Student: The target is a thioredoxin family protein from Pseudomonadota.

Target sequence: MEPLNVILLVQAHCAFCESAKAMLVRLSADYPLSVFTLPLESEVGQEIAAKHGILFAPGILVNGEALCYGRPSERKLRREFERRFKTSEQ

Starting nanobody: QVQLVESGGGSAQPGGSLRLSCAVSGSTIIPNLMGWFRQAPGKQRELVARITRSGRYINYADSVKGRFTISRDNGWNTVYLQSNSLKPEDSAVYYCNVGANTETSVDTETYWGQGTQVTVSS

Backbone model:
Amino acid sequence: MEPLNVILLVQAHCAFCESAKAMLVRLSADYPLSVFTLPLESEVGQEIAAKHGILFAPGILVNGEALCYGRPSERKLRREFERRFKTSEQ
Amino acid sequence: QVQLVESGGGSAQPGGSLRLSCAVSGSTIIPNLMGWFRQAPGKQRELVARITRSGRYINYADSVKGRFTISRDNGWNTVYLQSNSLKPEDSAVYYCNVGANTETSVDTETYWGQGTQVTVSS
């Protein structure tokens, strides 16, 4: 079982981005996550957003798959991480 | 700067036990993810065990399940590997690894120890 690679696309002065960061900090205590923040306005961030249809920050990708963007939901994130690790847990 | 201090390696007879320790110093940060990897001569480094900060998820390599137990003490910022029922196949350099996100940050950094030798006689 490998840690999940999470990309968090962010921008400055973004209240929902701060909320998403806080959620991922809390979830990282329970689930093996490797989280990388990336500015949405960066060249790489724009490329990822265009490829995955992420229209605005925050954007969250897990193992290269877009999970959600916009207003974050800790319940949705926890459910998704629980599902992925429950499948590989013994 | 973060430093990892590994200890507890050495020699054992088959069926014996060793307790490995890795203390994180040089920072007040408590890593969310701590683990042990090992590498035998001529082999690739492999995961042995990994534990989250809360202990909610613990992962063991199939080859050590039931014999090894990972644990951590967040007050001393230390991770342990209790290695029981040792076999010659367990002989390797054992590395601790800490990092990923921290209790206060989502930006991932990882750190590796210098390694401690475990040798189980055949």

Tutor: Every structure and every effect on binding here comes from a computational prediction, not a measurement.

Student: Is the E103F mutant predicted to bind more strongly than the starting design?

Tutor: No, far more weakly. Glu103, in the binder's CDR3, only grazes target Val25, yet with phenylalanine there the nanobody cannot be placed reliably. So faint a contact doesn't explain the loss. The starting design remains the reference, the best design so far, on which each mutant is built.

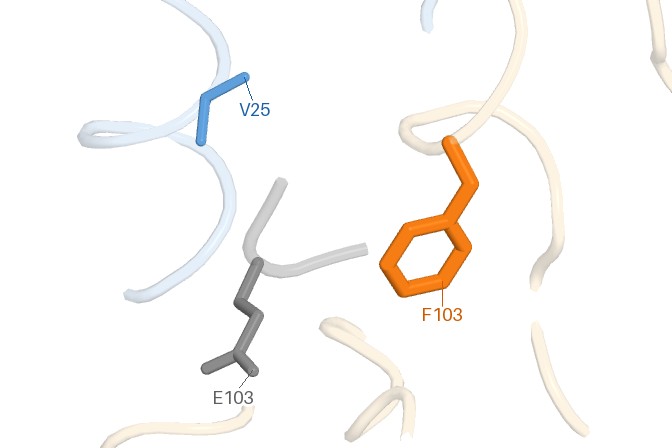
E103F overlaid on the reference pose near target Val25, with the old side chain gray, the new one orange and the target blue. These views use one predicted model apiece and draw its polar contacts as dashes; the text counts only contacts that most of the models share.

Student: Is T52D+V106A a predicted improvement or a regression?

Tutor: A large regression, with no dependable binding mode. In the reference, CDR2's Thr52 rests against target Asp30, Tyr31 and Pro32, and CDR3's Val106 against target Lys21, Leu24, Val25 and Val35. Aspartate may repel Asp30 and alanine may underfill a largely nonpolar patch, but their effects can't be separated.

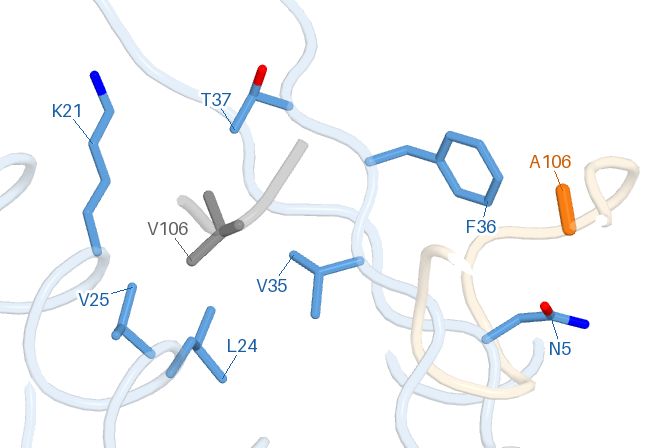
V106A overlaid on the reference pose, with target Lys21, Leu24, Val25 and Val35.

Student: Briefly: R50F+D107Q and binding?

Tutor: The pair is predicted to impair it severely, leaving the complex uncertain. CDR2's Arg50 touches target Pro3, and CDR3's Asp107 hydrogen-bonds to target Thr37. A rigid ring might fit poorly, or the longer glutamine might misplace that bond.

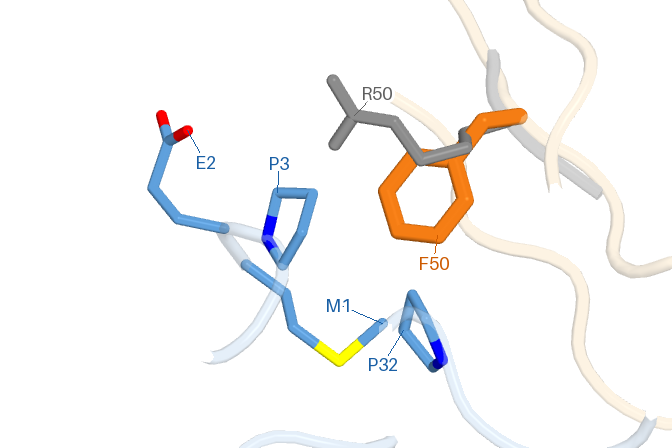
R50F overlaid on the reference pose, with target Met1, Glu2, Pro3 and Pro32.

Student: What consequence does T52S have?

Tutor: Predicted binding becomes much weaker, and no convincing arrangement emerges. Serine keeps the hydroxyl of binder Thr52 but lacks its methyl group, which suggests that a close fit against target Asp30, Tyr31 and Pro32 matters.

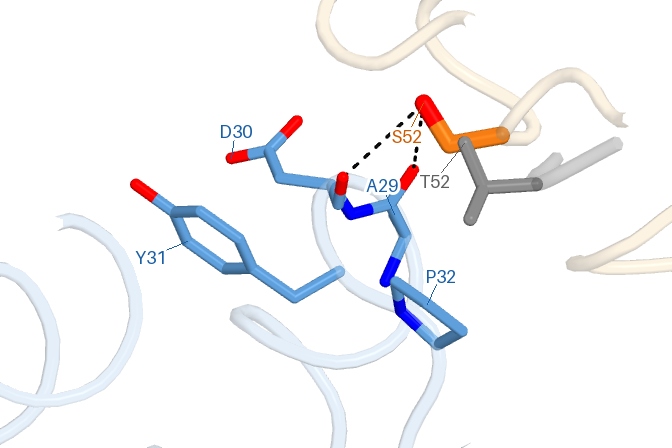
T52S beside target Ala29, Asp30, Tyr31 and Pro32.

Student: Is the N32L mutant a stronger binder than the reference?

Tutor: Yes, it is predicted to be stronger, and it becomes the reference. In CDR1, leucine lies against target Ser28 just as asparagine does. Elsewhere, binder Arg56 gains a hydrogen bond to target Tyr31, and binder Asp107 and Thr108 settle against target Thr37 and Ser34. Binder Asn101 loses its hold on target Ser28 and the backbone of target Leu33. The benefit may come from this wider adjustment.

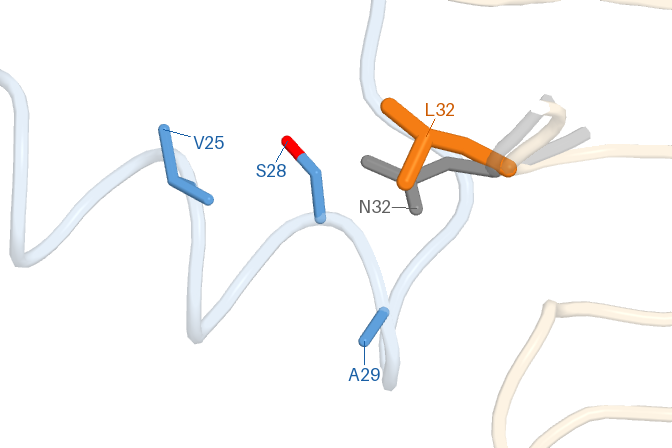
N32L beside target Val25, Ser28 and Ala29.

Student: For binding, is R56K+T108H an improvement or a regression?

Tutor: A steep predicted regression, without a trustworthy pose. CDR2's Arg56 forms a salt bridge with target Glu82 and a hydrogen bond with target Tyr31, while CDR3's Thr108 bonds to the backbone of target Val35. Lysine keeps the charge but may not reach both partners, and histidine may crowd the target's strand. Either could be responsible.

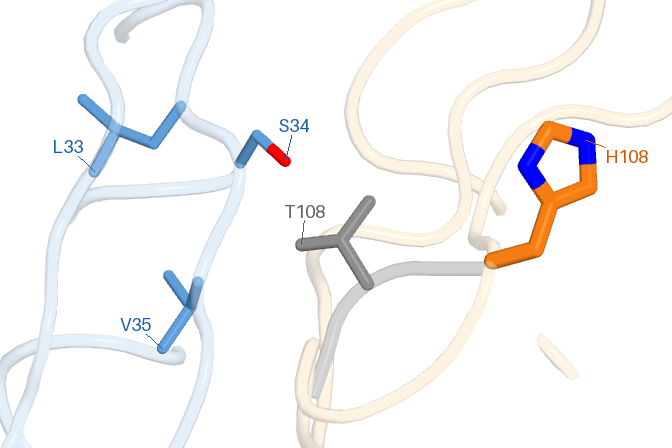
T108H overlaid on the reference pose, with target Leu33, Ser34 and Val35.

Student: In short, L33S+T108R and binding?

Tutor: It is greatly impaired in the prediction, and the nanobody's placement is unclear. CDR1's Leu33 covers target Pro3 and Pro32, nonpolar rings that a small, polar serine would probably suit less well. Arginine also removes binder Thr108's hydroxyl beside the target's strand, so the blame may be shared.

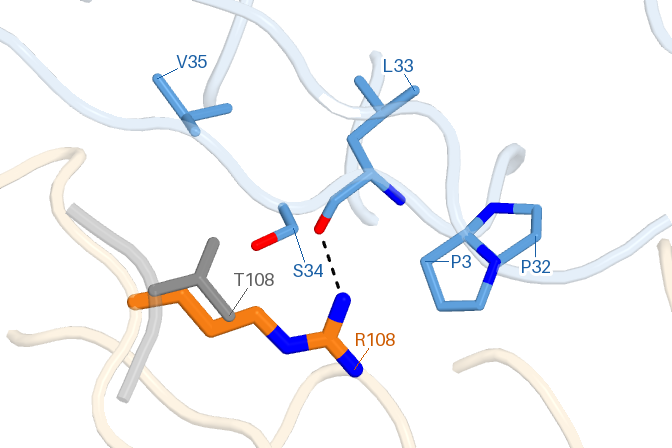
T108R with target Pro32, Leu33, Ser34 and Val35.

Student: What does N101I do to binding?

Tutor: Predicted binding is about unchanged, so the reference keeps Asn101. This CDR3 residue only brushes target Val25. Isoleucine makes fuller nonpolar contact with it, but an added contact need not bring a net gain.

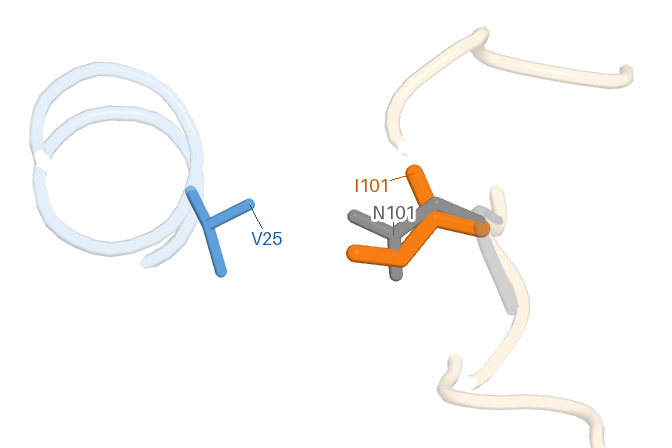
N101I beside target Val25.

Student: Is the L33Y+T52S mutant expected to bind more strongly than the reference?

Tutor: No, much more weakly. Binder Tyr33 still meets target Pro3 and Pro32. Binder Ser52 keeps the hydrogen bond to target Asp30's backbone but loses contact with Tyr31 and Pro32. Binder Tyr57 also leaves target Pro32 for Asp30, Tyr31 and Glu82. The lost packing fits the result for T52S alone, though the new tyrosine may contribute.

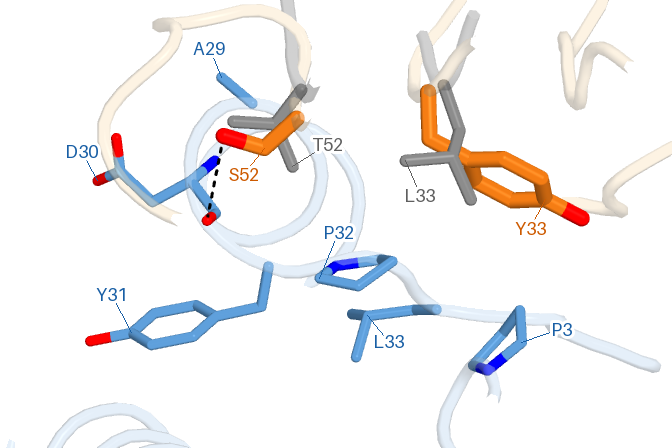
L33Y+T52S with target Pro3, Asp30, Tyr31 and Pro32.

Student: Is E103P an improvement or a regression?

Tutor: A large regression in predicted binding. Neither residue at binder position 103 touches the target steadily, but the pose shifts and binder Arg56 loses its hydrogen bond to target Tyr31. Proline restricts the backbone, so it may act by reshaping CDR3. Since phenylalanine also fares badly, glutamate itself may help the loop.

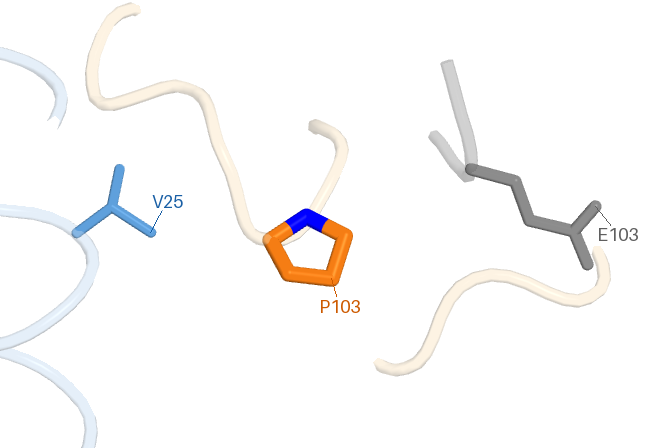
E103P near target Val25, with the reference binder overlaid on the new pose.

Student: Briefly: T108P and binding?

Tutor: It sharply impairs predicted binding, and no reliable complex results. Binder Thr108 lies against target Ser34 and pairs backbone to backbone with target Val35, whose backbone its hydroxyl also engages. Proline has neither an amide hydrogen nor a hydroxyl, so it probably disrupts this pairing.

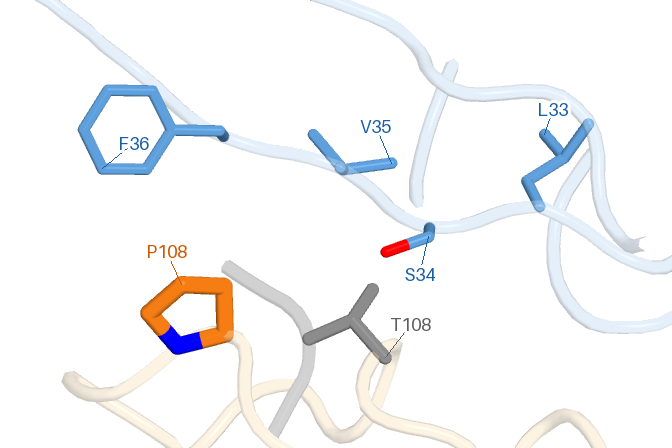
T108P overlaid on the reference pose, with target Leu33 through Phe36.

Student: What consequence does R56L have?

Tutor: Modelled binding becomes far weaker, with the pose left in doubt. Leucine can reproduce neither binder Arg56's salt bridge to target Glu82 nor its hydrogen bond to Tyr31. With target Asp30 also adjacent, this acidic spot seems to favor a long, positive side chain.

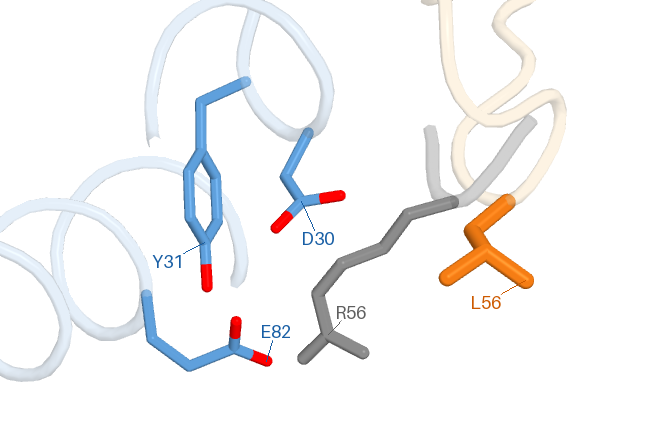
R56L overlaid on the reference pose, with target Asp30, Tyr31 and Glu82.

Student: Is the R53W mutant a stronger binder than the reference?

Tutor: No, it is predicted to be far weaker and has no settled placement. CDR2's Arg53 rests on target Ala29, and their backbones share a hydrogen bond. Tryptophan could in principle keep that bond, so its bulk or the lost charge may be the trouble.

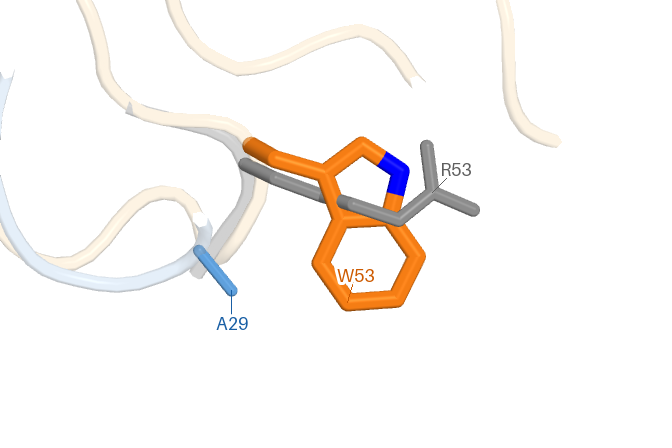
R53W overlaid on the reference pose, with target Ala29.

Student: Does L33F+T52D come out as an improvement or a regression?

Tutor: A severe regression by prediction, with no clear binding mode. Binder Leu33 and Thr52 both touch target Pro32, and Thr52 bonds to target Asp30's backbone. Aspartate again brings like charges together, and phenylalanine may be too large, but neither replacement is isolated here.

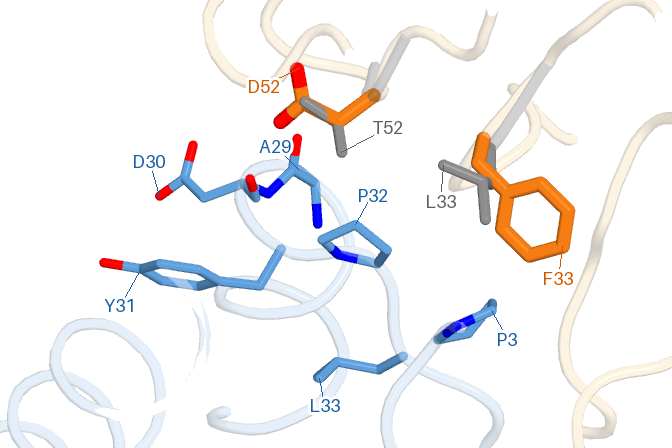
L33F+T52D overlaid on the reference pose, with target Pro3, Asp30, Tyr31 and Pro32.

Student: D107F and binding?

Tutor: Expected binding falls steeply, and the docking becomes uncertain. Binder Asp107 lies against target Phe36 and hydrogen-bonds to both the backbone and side chain of target Thr37. A phenyl ring cannot make those bonds, and having an aromatic neighbor apparently doesn't compensate.

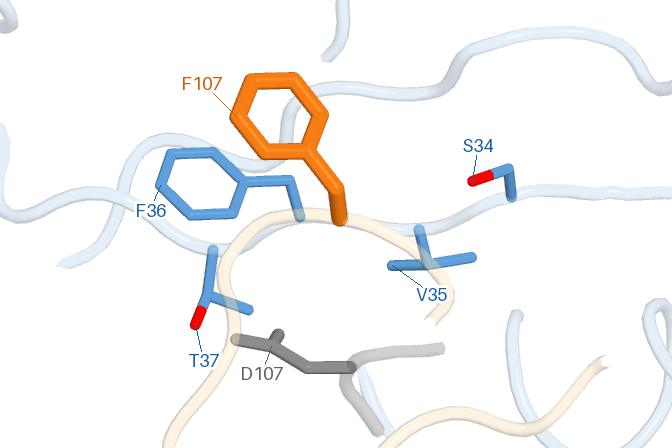
D107F overlaid on the reference pose, with target Ser34 through Thr37.

Student: What happens to binding with L33A+R50H?

Tutor: It is computed to be much weaker, without a credible pose. Binder Leu33 and Arg50 both contact target Pro3, and Arg50 also bonds to the backbone of target Met1. Both replacements shorten the reach, which may loosen the hold on the target's N-terminus, though their separate effects are unknown.

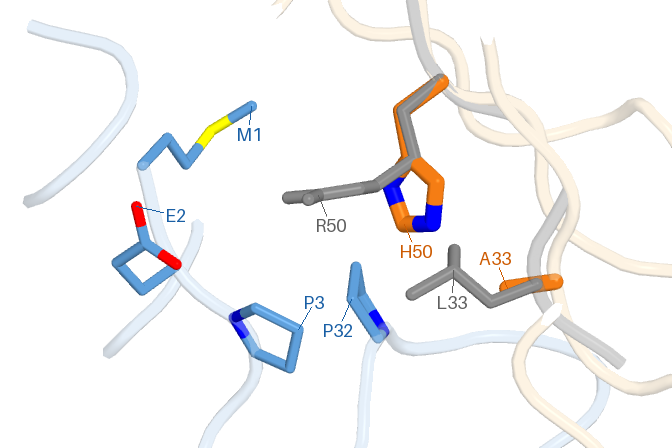
L33A+R50H overlaid on the reference pose, with target Met1, Glu2, Pro3 and Pro32.

Student: Is the S54L mutant predicted to be stronger than the reference?

Tutor: No, far weaker, and its position on the target is unresolved. CDR2's Ser54 hydrogen-bonds to target Asp30 and to the backbone of target Ala29. Leucine removes the hydroxyl and adds bulk, probably spoiling a close polar fit.

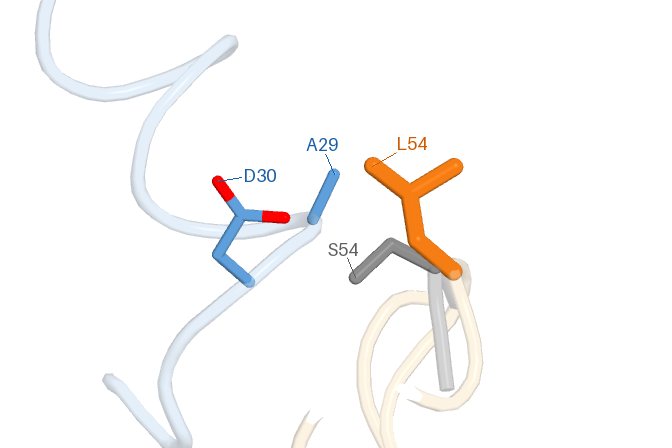
S54L overlaid on the reference pose, with target Ala29 and Asp30.

Student: Is L32N+G99L an improvement or a regression?

Tutor: A predicted improvement, and this mutant becomes the reference. Binder position 32 returns to asparagine, still against target Ser28. In CDR3, Gly99 has no lasting target contact, whereas Leu99 reaches target Pro3, plausibly adding useful nonpolar packing. Meanwhile, binder Leu33 gives up Pro3, and binder Asp107 no longer touches target Phe36.

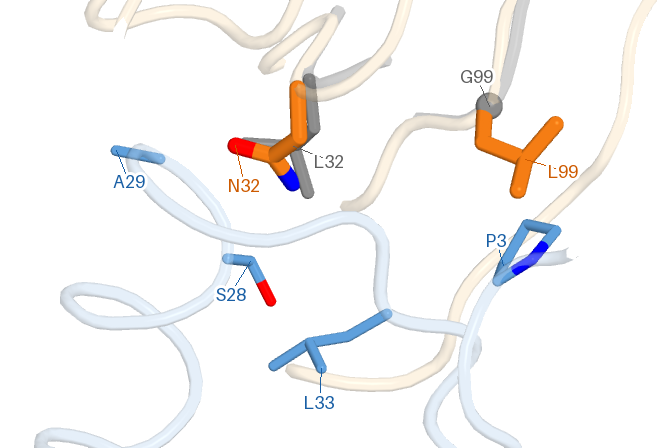
L32N+G99L with target Pro3, Ser28, Ala29 and Leu33.

Student: Briefly: Y57F and binding?

Tutor: No appreciable effect is predicted, so the reference keeps Tyr57. Either ring at this CDR2 position sits against target Pro32 and Phe85, suggesting that the hydroxyl adds little.

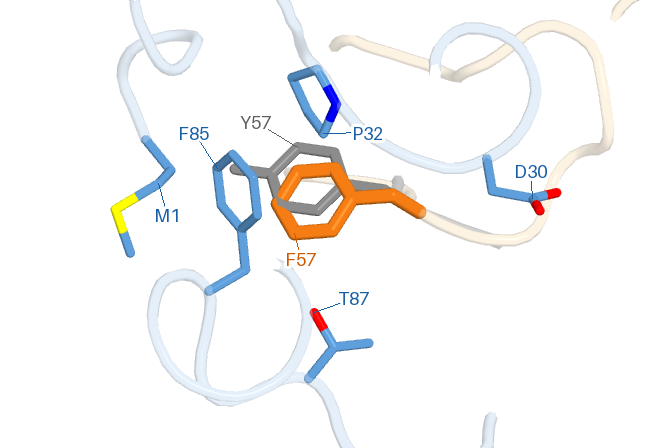
Y57F with target Met1, Asp30, Pro32 and Phe85.

Student: Which design is best overall?

Tutor: The one produced by L32N+G99L: QVQLVESGGGSAQPGGSLRLSCAVSGSTIIPNLMGWFRQAPGKQRELVARITRSGRYINYADSVKGRFTISRDNGWNTVYLQSNSLKPEDSAVYYCNVLANTETSVDTETYWGQGTQVTVSS

Its modelled interface is confident, and its predicted binding is far better than the starting design's. Because position 32 has reverted, G99L is the only difference between the two and accounts for that gain.

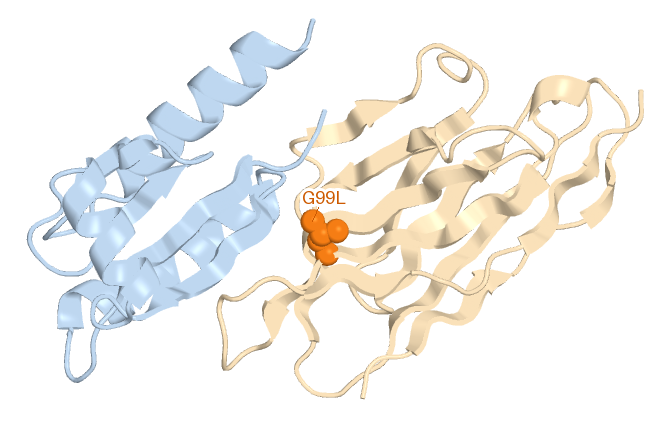
The final complex, with the target pale blue, the binder pale orange and the G99L side chain as orange spheres.

Student: What does this target want from a binder?

Tutor: The predictions favor leucine at binder position 99, against target Pro3, with binder Leu33 kept on target Pro32. In CDR2, they favor Thr52 fitted against target Asp30 through Pro32, Arg53 on target Ala29, a small hydrogen-bonding Ser54, and a positive Arg56 reaching target Glu82. Either tyrosine or phenylalanine serves at 57.

In CDR3, they favor the short, polar Asp107 and Thr108, bonded to the target's strand at Thr37 and Val35. Binder Val106 and Arg50 look worth keeping too, although they, like Leu33, are changed only in pairs. Binder positions 32 and 101 tolerate either asparagine or the aliphatic replacement tried.

The predictions argue against trimming binder Thr52, putting nonpolar side chains in place of the hydrogen-bonding ones at 54, 56 and 107, and introducing tryptophan at 53 or proline at 108. They also disfavor phenylalanine and proline at 103, even though that position hardly meets the target.